Engineer: What is the target, and where on it does the binder sit? The sequences are these.
Target: MPERQQVRVTLRQLLESMDGMPAYVGGARSEILAWNRMAAALFGDWGQLPPAERNWSRLTFLSPDYRRLFLDWDSKASDMVSYLRLYAGQHPDDPDLSALVGELSVKSEEFRRLWATHDVKEKGHGVKRMRHPLVGELTLAYETLYLPDDAEQYLCVYHAEPGSPSAEALCLLASWGVDAAEAQSNSTRSR
Starting design, a 65-residue minibinder: SLEEDEEVYRDAKEVARAMYRRMRRRWRESGGDRSDAAFQRSARVYEALQRIVARLGRRVERRRR

Backbone model:
């Protein structure tokens, strides 16, 4: 059986209770394990991807559409590799991590270069600038939070400055729900 | 179930507490600067989480009746 983390039912319910806050649960190997409707509206419906492709490192380095979504892609890519480097140092014999790193190293020169710097970083907080196909540019604060009972998982939440154009954009996404998620997924997949 | 609602409420409180601790840390790191951007952003996230905690708490109270 694969060593895939399960997300507690009540943590999934907490995600759904976060109306207006895009949120997801991630794994230590950058897996995307669970998410709410707002996250799907913002980032695309990860449910339409095979489970193995629900991975922020894979999406960041291998998807041109996700490259376009993040206005500060270079910073996101550097941070992502630094998070994986930290986890690798803490778990040197993890075969699933080794497989992920090996695949990305073959498929992406940018990943290879960043991996070779040996930079490490804990997941943190800051601001993400994005270009969404329905609502245009968004600037969102994000935070990475941990729960004691859910080792090797984290809760990432996004929030817009009250009264800002980004807050208005999130309200529009909230009112559109499933339609927004489908529109974002179509934009991130093809032209 | 009420048990599930209570567990969701406990998790929400723990998330809010973690965010409160981060907000306090950023306040200290700024030297008490109320206009510090990282402090202000964390304060707003904390306030949003507190509203969610309050809503979940009211749901638990209603279901206990």
């Amino acid at each position: 059986m694969p060593e895939r983390q399960q997300v507690r039912v009540t943590l999934r319910q907490l995600l759904e209770s976060m109306d207006g806050m895009p949120a997801y649960v991630g794994g230590a190997r950058s897996e995307i394990l669970a998410w709410n409707r707002m996250a799907a509206a913002l980032f695309g419906d990860w449910g339409q991807l095979p489970p193995a492709e629900r991975n922020w490192s894979r999406l960041t380095f291998l998807s041109p559409d996700y490259r376009r979504l993040f206005l500060d892609w270079d910073s996101k890519a550097s941070d992502m590799v630094s998070y994986l480097r930290l986890y690798a140092g803490q778990h040197p014999d993890d075969p699933d991590l080794s497989a992920l790193v090996g695949e990305l190293s073959v498929k992406s020169e940018e990943f290879r270069r960043l991996w070779a710097t040996h930079d490490v970083k804990e997941k943190g907080h800051g601001v993400k600038r994005m270009r969404h196909p329905l609502v245009g540019e968004l600037t969102l604060a994000y935070e990475t939070l941990y729960l004691p009972d859910d080792a090797e998982q984290y809760l990432c939440v996004y929030h817009a400055e009250p009264g800002s154009p980004s807050a208005e954009a999130l309200c529009l996404l909230a009112s559109w729900g499933v339609d927004a998620a489908e529109a974002q997924s179509n934009s991130t997949r093809s032209r | 179930s009420l048990e599930e609602d209570e567990e969701v409420y406990r998790d929400a409180k723990e998330v809010a507490r973690a965010m409160y601790r981060r907000m306090r840390r950023r306040w200290r790191e700024s030297g008490g600067d109320r206009s510090d951007a990282a402090f202000q952003r964390s304060a707003r996230v904390y306030e949003a989480l507190q509203r969610i905690v309050a809503r979940l708490g009211r749901r638990v109270e209603r279901r206990r009746r």

Analyst: The target is a transcriptional regulator from Actinomycetes, and the sequence may be only one domain of it. The site combines a helix (target T10 to S17), a set of strands (H125 to V127, A141 to L145, L155 to H159) and loops around M18 to M21, Y146 to D149 and E161 to P162. It is a mixed surface: greasy patches at L14, M21, L145, L147 and L155, with charges nearby at R8, E143, D149 and E161. Structures and rankings alike are computed, taken from a model's score for the interface, and nothing here is measured.

Engineer: How does the starting design meet that surface?

Analyst: It uses two helices. On helix 1, binder E4, E7, V8 and D11 face the target's helix, with E7 and D11 forming salt bridges to R8. Further along, V15 sits against L147 and L155, M19 against E143, and R22 and R26 reach E143 and its neighbours. On helix 2, R41 lies over V127 and A141, R44 pairs with E161, V45 touches E143 and H159, and A48, L49, I52, R55 and L56 run along M21, M18 and S17. This design is the first template.

Engineer: Start with R41W on helix 2, a positive charge exchanged for a large aromatic.

Analyst: Predicted affinity hardly moves, so the template stays. R41 rests on the target's V127 and A141; W41 keeps A141, leaves V127 and reaches A160 and E161. A48 also loses its contact with M21. The broad aromatic surface probably makes up for what the arginine gave.

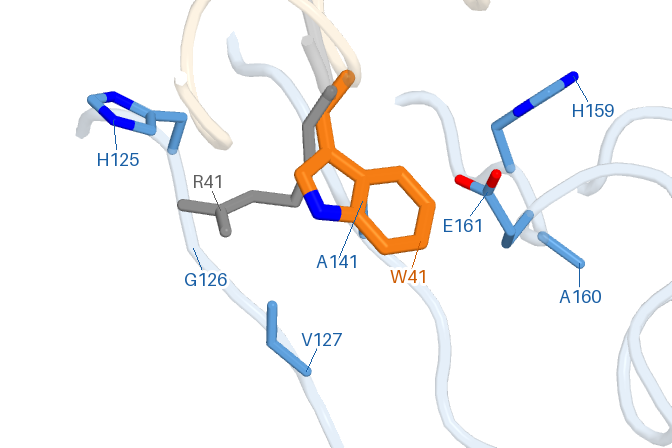
R41W, with the old side chain in gray, the new one in orange and target residues including V127, A141, A160 and E161 in blue. Each close-up shows one of several predicted models, with close polar atoms joined by dashes; only those that persist from model to model count as bonds in the text.

Engineer: Next, V15A on helix 1 together with L49T on helix 2.

Analyst: This candidate is a far poorer predicted binder, and the template is kept. V15 fills space against the target's L147 and L155, and L49 covers M21. The model no longer places the variant with confidence, so there are no new contacts to read. Both mutations remove greasy surface from a greasy part of the site, a likely reason for the drop, though the pair can't be split.

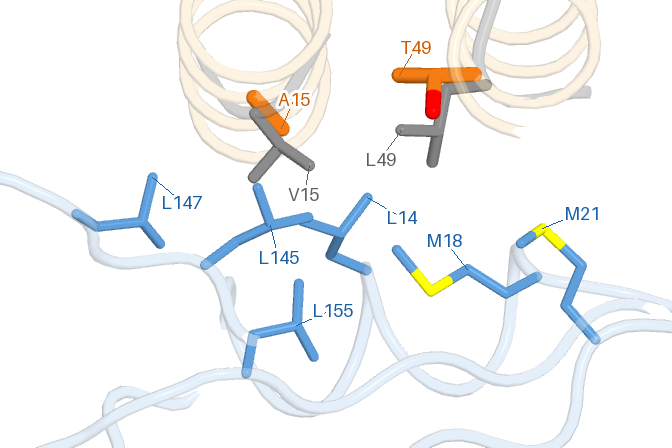
V15A and L49T, laid onto the template's pose, near target residues M21, L145, L147 and L155.

Engineer: A12H puts a larger, polar ring on helix 1.

Analyst: It ranks level with the template, which carries on unchanged. A12 only grazes the target's L14, while H12 sits against both T10 and L14. Around it, D11 gains T10, and V15 gains L14 and L145. In exchange, E4 loses T10, and E7 loses both its salt bridge to R8 and its hydrogen bond to T10. Gains and losses may simply cancel.

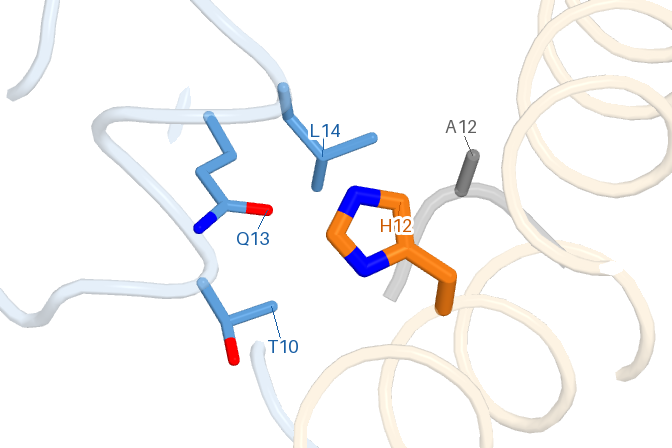
A12H beside target residues T10, Q13 and L14.

Engineer: Now two mutations on helix 1 that swap one greasy side chain for another: V8I and M19L.

Analyst: The modelled interaction gets much weaker, and the template holds. V8 nestles among the target's T10, Q13 and L14, and M19 lies on E143. The variant has no reliable predicted placement, and the contacts don't explain why such mild swaps cost so much. Nor can the loss be assigned to one of them.

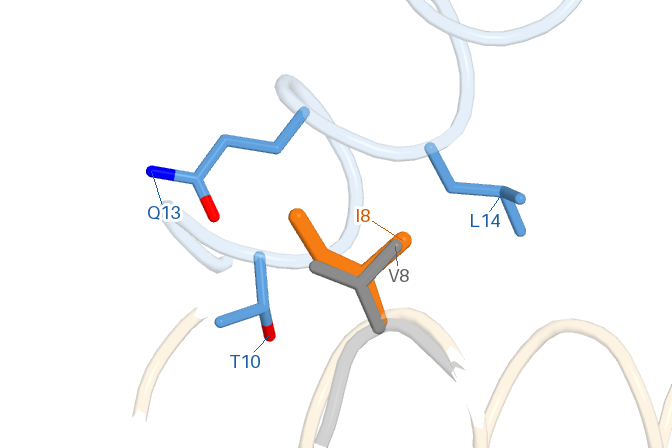
V8I, laid onto the template's pose, with target residues T10, Q13 and L14.

Engineer: R26N shortens a charged side chain on helix 1, and V45K adds a charge on helix 2. How does that pair do?

Analyst: It underperforms badly in silico, so neither mutation is carried forward. R26 has a hydrogen bond to the target's H125 and a salt bridge with E143; V45 touches E143 and H159. The model has no dependable arrangement for the variant. Asparagine has no charge to offer E143, which may contribute, but the share owed to V45K is unknown.

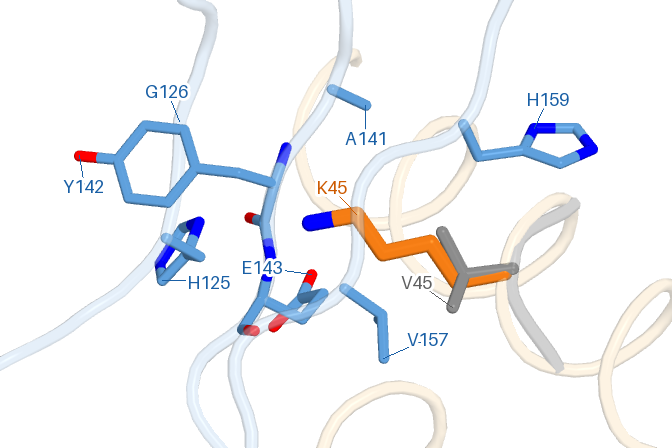
V45K, laid onto the template's pose, near target residues E143, V157 and H159.

Engineer: R55H, toward the end of helix 2?

Analyst: No real change in rank, and the template remains. R55's side chain hydrogen-bonds to the backbone of the target's S17; H55 makes no lasting contact. E14, on the other helix, also loses L147. The prediction seems to put little weight on that one hydrogen bond.

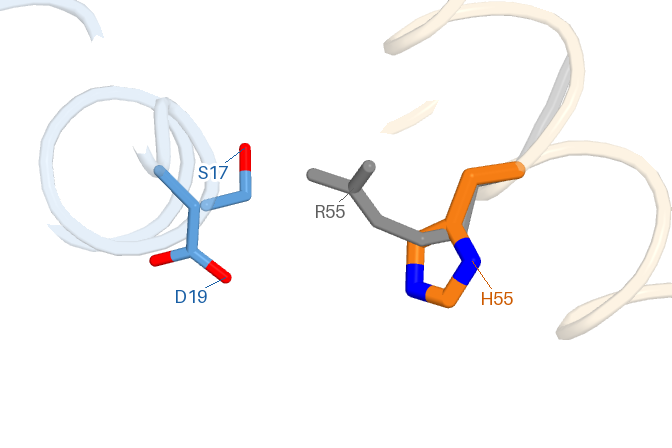
R55H beside target residues S17 and D19.

Engineer: S42W, then: a very small side chain on helix 2 becomes a very large one.

Analyst: The predicted affinity decreases sharply, and the template is retained. S42 hardly meets the target's E143, whereas W42 lies against H125 and E143 and adds a hydrogen bond to E143. On contacts alone that looks like a gain; the only listed loss is E4's touch on T10. The contacts don't account for the result, though tryptophan's bulk may strain the fit between the two partners.

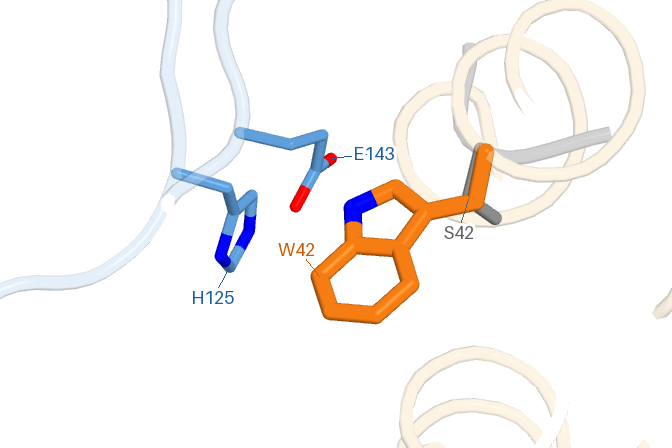
S42W beside target residues H125 and E143.

Engineer: Position 55 again, with R55T, which is shorter and uncharged.

Analyst: It is about as good a predicted binder as the template, which stays in place. The hydrogen bond from R55 to the backbone of the target's S17 disappears, and T55 puts nothing steady in its place. E14 loses P148 as well. Like R55H, this suggests the arginine's contact is dispensable in the model.

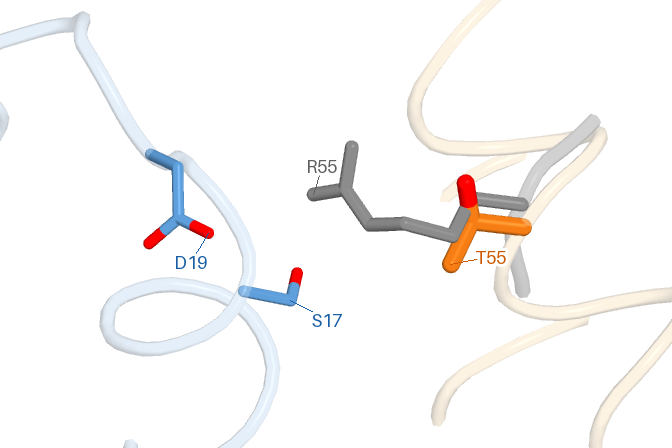
R55T beside target residues S17 and D19.

Engineer: D11L on helix 1 replaces an acid with a greasy side chain.

Analyst: This candidate outperforms the template in silico and takes its place. D11 has a salt bridge with the target's R8; L11 gives that up and settles against T10 and L11 of the target's helix. There are other costs: E7 loses its hydrogen bond to T10, and R22 its salt bridge with E143. Binder R10 now pairs with D149 but also lies near the like-charged R8, and E14 comes close to D149, another like charge. Greasy contact with the target's helix probably outweighs the lost charge pair.

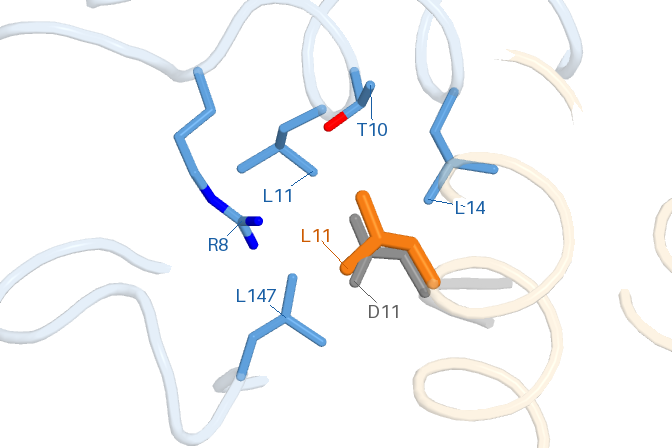
D11L beside target residues R8, T10, L11, L14 and L147.

Engineer: With L11 in the template, what does I52V on helix 2 do?

Analyst: It ranks on a par with the template, so I52 is kept. I52 touches the target's M18, while the slightly smaller V52 touches S17 instead. Both are greasy and close in size, which fits the flat result.

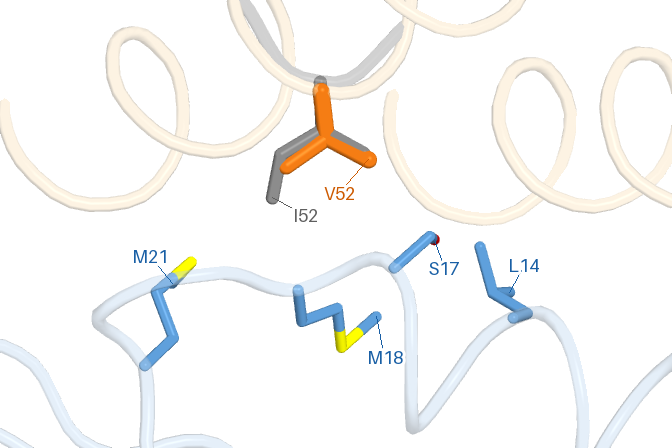
I52V beside target residues L14, S17, M18 and M21.

Engineer: R41Q and R44H together take two positive charges off helix 2.

Analyst: Predicted binding is much the same, and the template stands. R41 covers the target's G126, V127 and A141, and Q41 keeps only A141. R44 gives up its contact and salt bridge with E161, while H44 moves to H159 and P162. Meanwhile R22 regains a salt bridge with E143 but leaves L145. The new contacts may offset the old ones, though a pair can't show whether each mutation is neutral by itself.

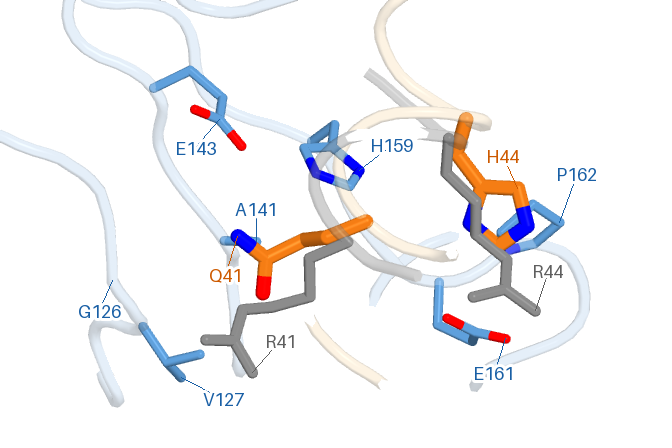
R41Q and R44H beside target residues G126, V127, A141, H159, E161 and P162.

Engineer: Two acids on helix 1 change next: E4W and E14Q.

Analyst: The modelled interaction is neither clearly stronger nor clearly weaker, and the template is unchanged. E4 touches the target's T10; W4 keeps that and adds V9. E14 lies on P148 with its charge close to the like-charged D149, and Q14 removes the clash of charges but only skims both residues. The extra aromatic contact and the eased repulsion bring no visible benefit in the prediction.

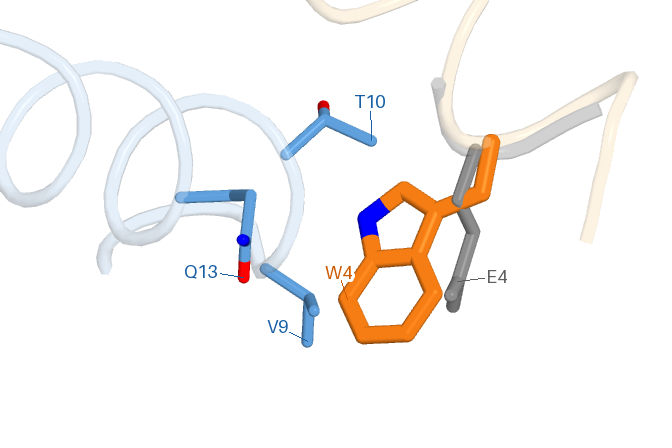
E4W beside target residues V9, T10 and Q13.

Engineer: A18I and R22K, both on helix 1: one adds greasy bulk, the other keeps a positive charge on a different side chain.

Analyst: The pair ranks better than the template and becomes the new one. A18 only brushes the target's L145 and Y146, while I18 packs against L147. K22 keeps what R22 does, a side-chain hydrogen bond to the backbone of T144 and contact with L145. L11 also gains L14, while E4 and E7 lose their contacts with T10 and E7 its salt bridge with R8. The added greasy contact at 18 is a plausible source of the gain, but the two mutations are never tested apart.

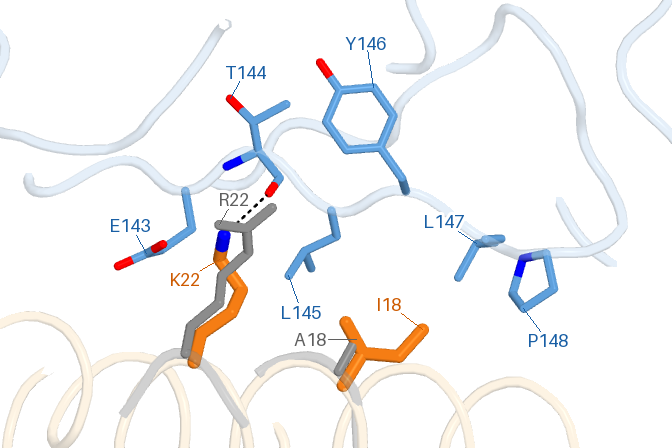
A18I and R22K beside target residues E143, T144, L145, Y146 and L147.

Engineer: From that template, L11F and L49M. Position 11 turns aromatic, and position 49 stays greasy.

Analyst: Together they make a poorer predicted binder, so L11 and L49 remain. F11 keeps the target's T10, L11 and L14 and adds R8, while M49 trades M21 for L14. Nearby contacts shift too: V15 swaps L155 for L14, I18 swaps L147 for L145, and M19 swaps E143 for V157. The larger ring may disturb its neighbours, but M49 could be just as responsible.

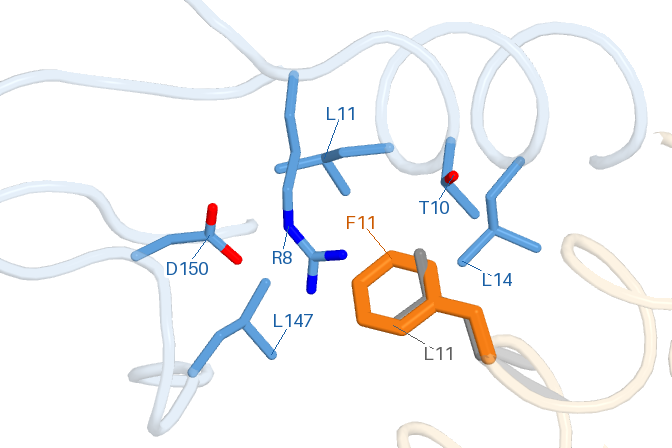
L11F beside target residues R8, T10, L11, L14 and L147.

Engineer: R26Y on helix 1 with R51T on helix 2?

Analyst: Little separates this candidate from the template, which is kept. R26 has a hydrogen bond to the target's H125 and a salt bridge with E143. Y26 still lies against both residues and hydrogen-bonds to E143, while K22 picks up a salt bridge with E143. R51 barely reaches H159, and T51 doesn't reach it at all. An aromatic with a polar hydroxyl seems able to stand in for the arginine here.

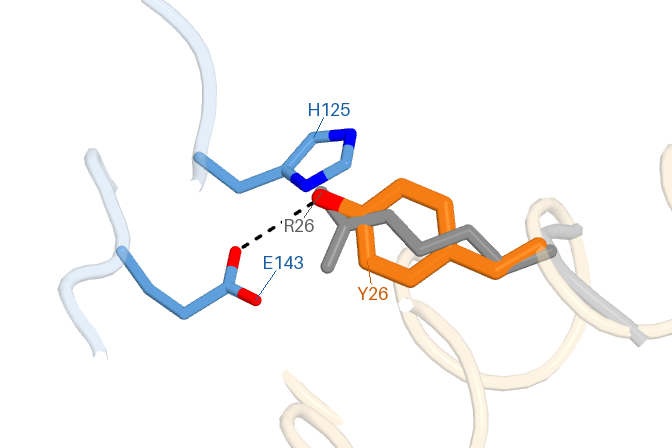
R26Y beside target residues H125 and E143.

Engineer: And R51M alone, a greasy side chain in place of a charged one?

Analyst: The predicted affinity stays put, and so does the template. R51 has only a marginal contact with the target's H159, and M51 has none that lasts. A side chain with so little to do at the interface has little to lose.

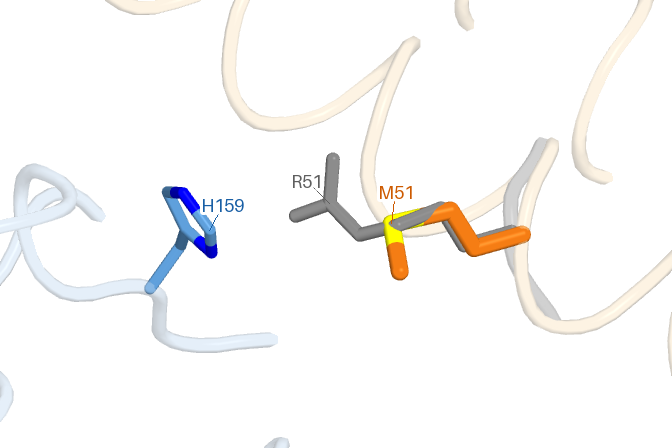
R51M beside target residue H159.

Engineer: Which design stands as the best overall?

Analyst: It is the starting design with D11L, A18I and R22K, and it ranks far better than the start, with a confidently modelled interface. Whether it binds in reality is unknown.
Final design: SLEEDEEVYRLAKEVARIMYRKMRRRWRESGGDRSDAAFQRSARVYEALQRIVARLGRRVERRRR

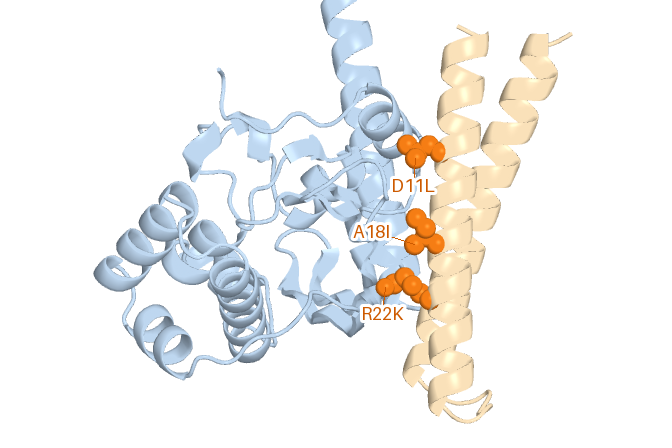
The whole complex, target in pale blue and binder in pale orange, with the side chains that differ from the start, L11, I18 and K22, as orange spheres.

Engineer: What does this target want from a binder, then?

Analyst: The predictions favor a greasy stripe along helix 1. L11 meets the target's T10, L11 and L14, V15 meets L147 and L155, and I18 meets L147. Leucine beats aspartate at 11 in a clean comparison, whereas the case for isoleucine at 18 comes only with R22K. V8 and M19 are best left alone, since even mild changes there coincide with a large loss, as a pair.

Engineer: And the polar positions?

Analyst: At 22, a long, positively charged side chain suits the backbone of T144. At 26, the side chain should engage H125 and E143: arginine does, and tyrosine appears to manage it, while asparagine occurs only in a failed pair. On helix 2, V45 and L49 are worth keeping greasy, though every mutation tried there came with a partner. Positions 41, 52 and 55 tolerate change, as does 51, at the edge of the contact.

Engineer: What should be avoided?

Analyst: Tryptophan at 42 is the clearest case, poor by itself despite its added contacts. Trimming V15 and L49 together is also unfavorable, as is joining R26N to V45K. More contacts don't guarantee a better rank: on this site, the predictions favor greasy side chains that fit the target's helix and the L147 patch, with a few well-placed charges around them.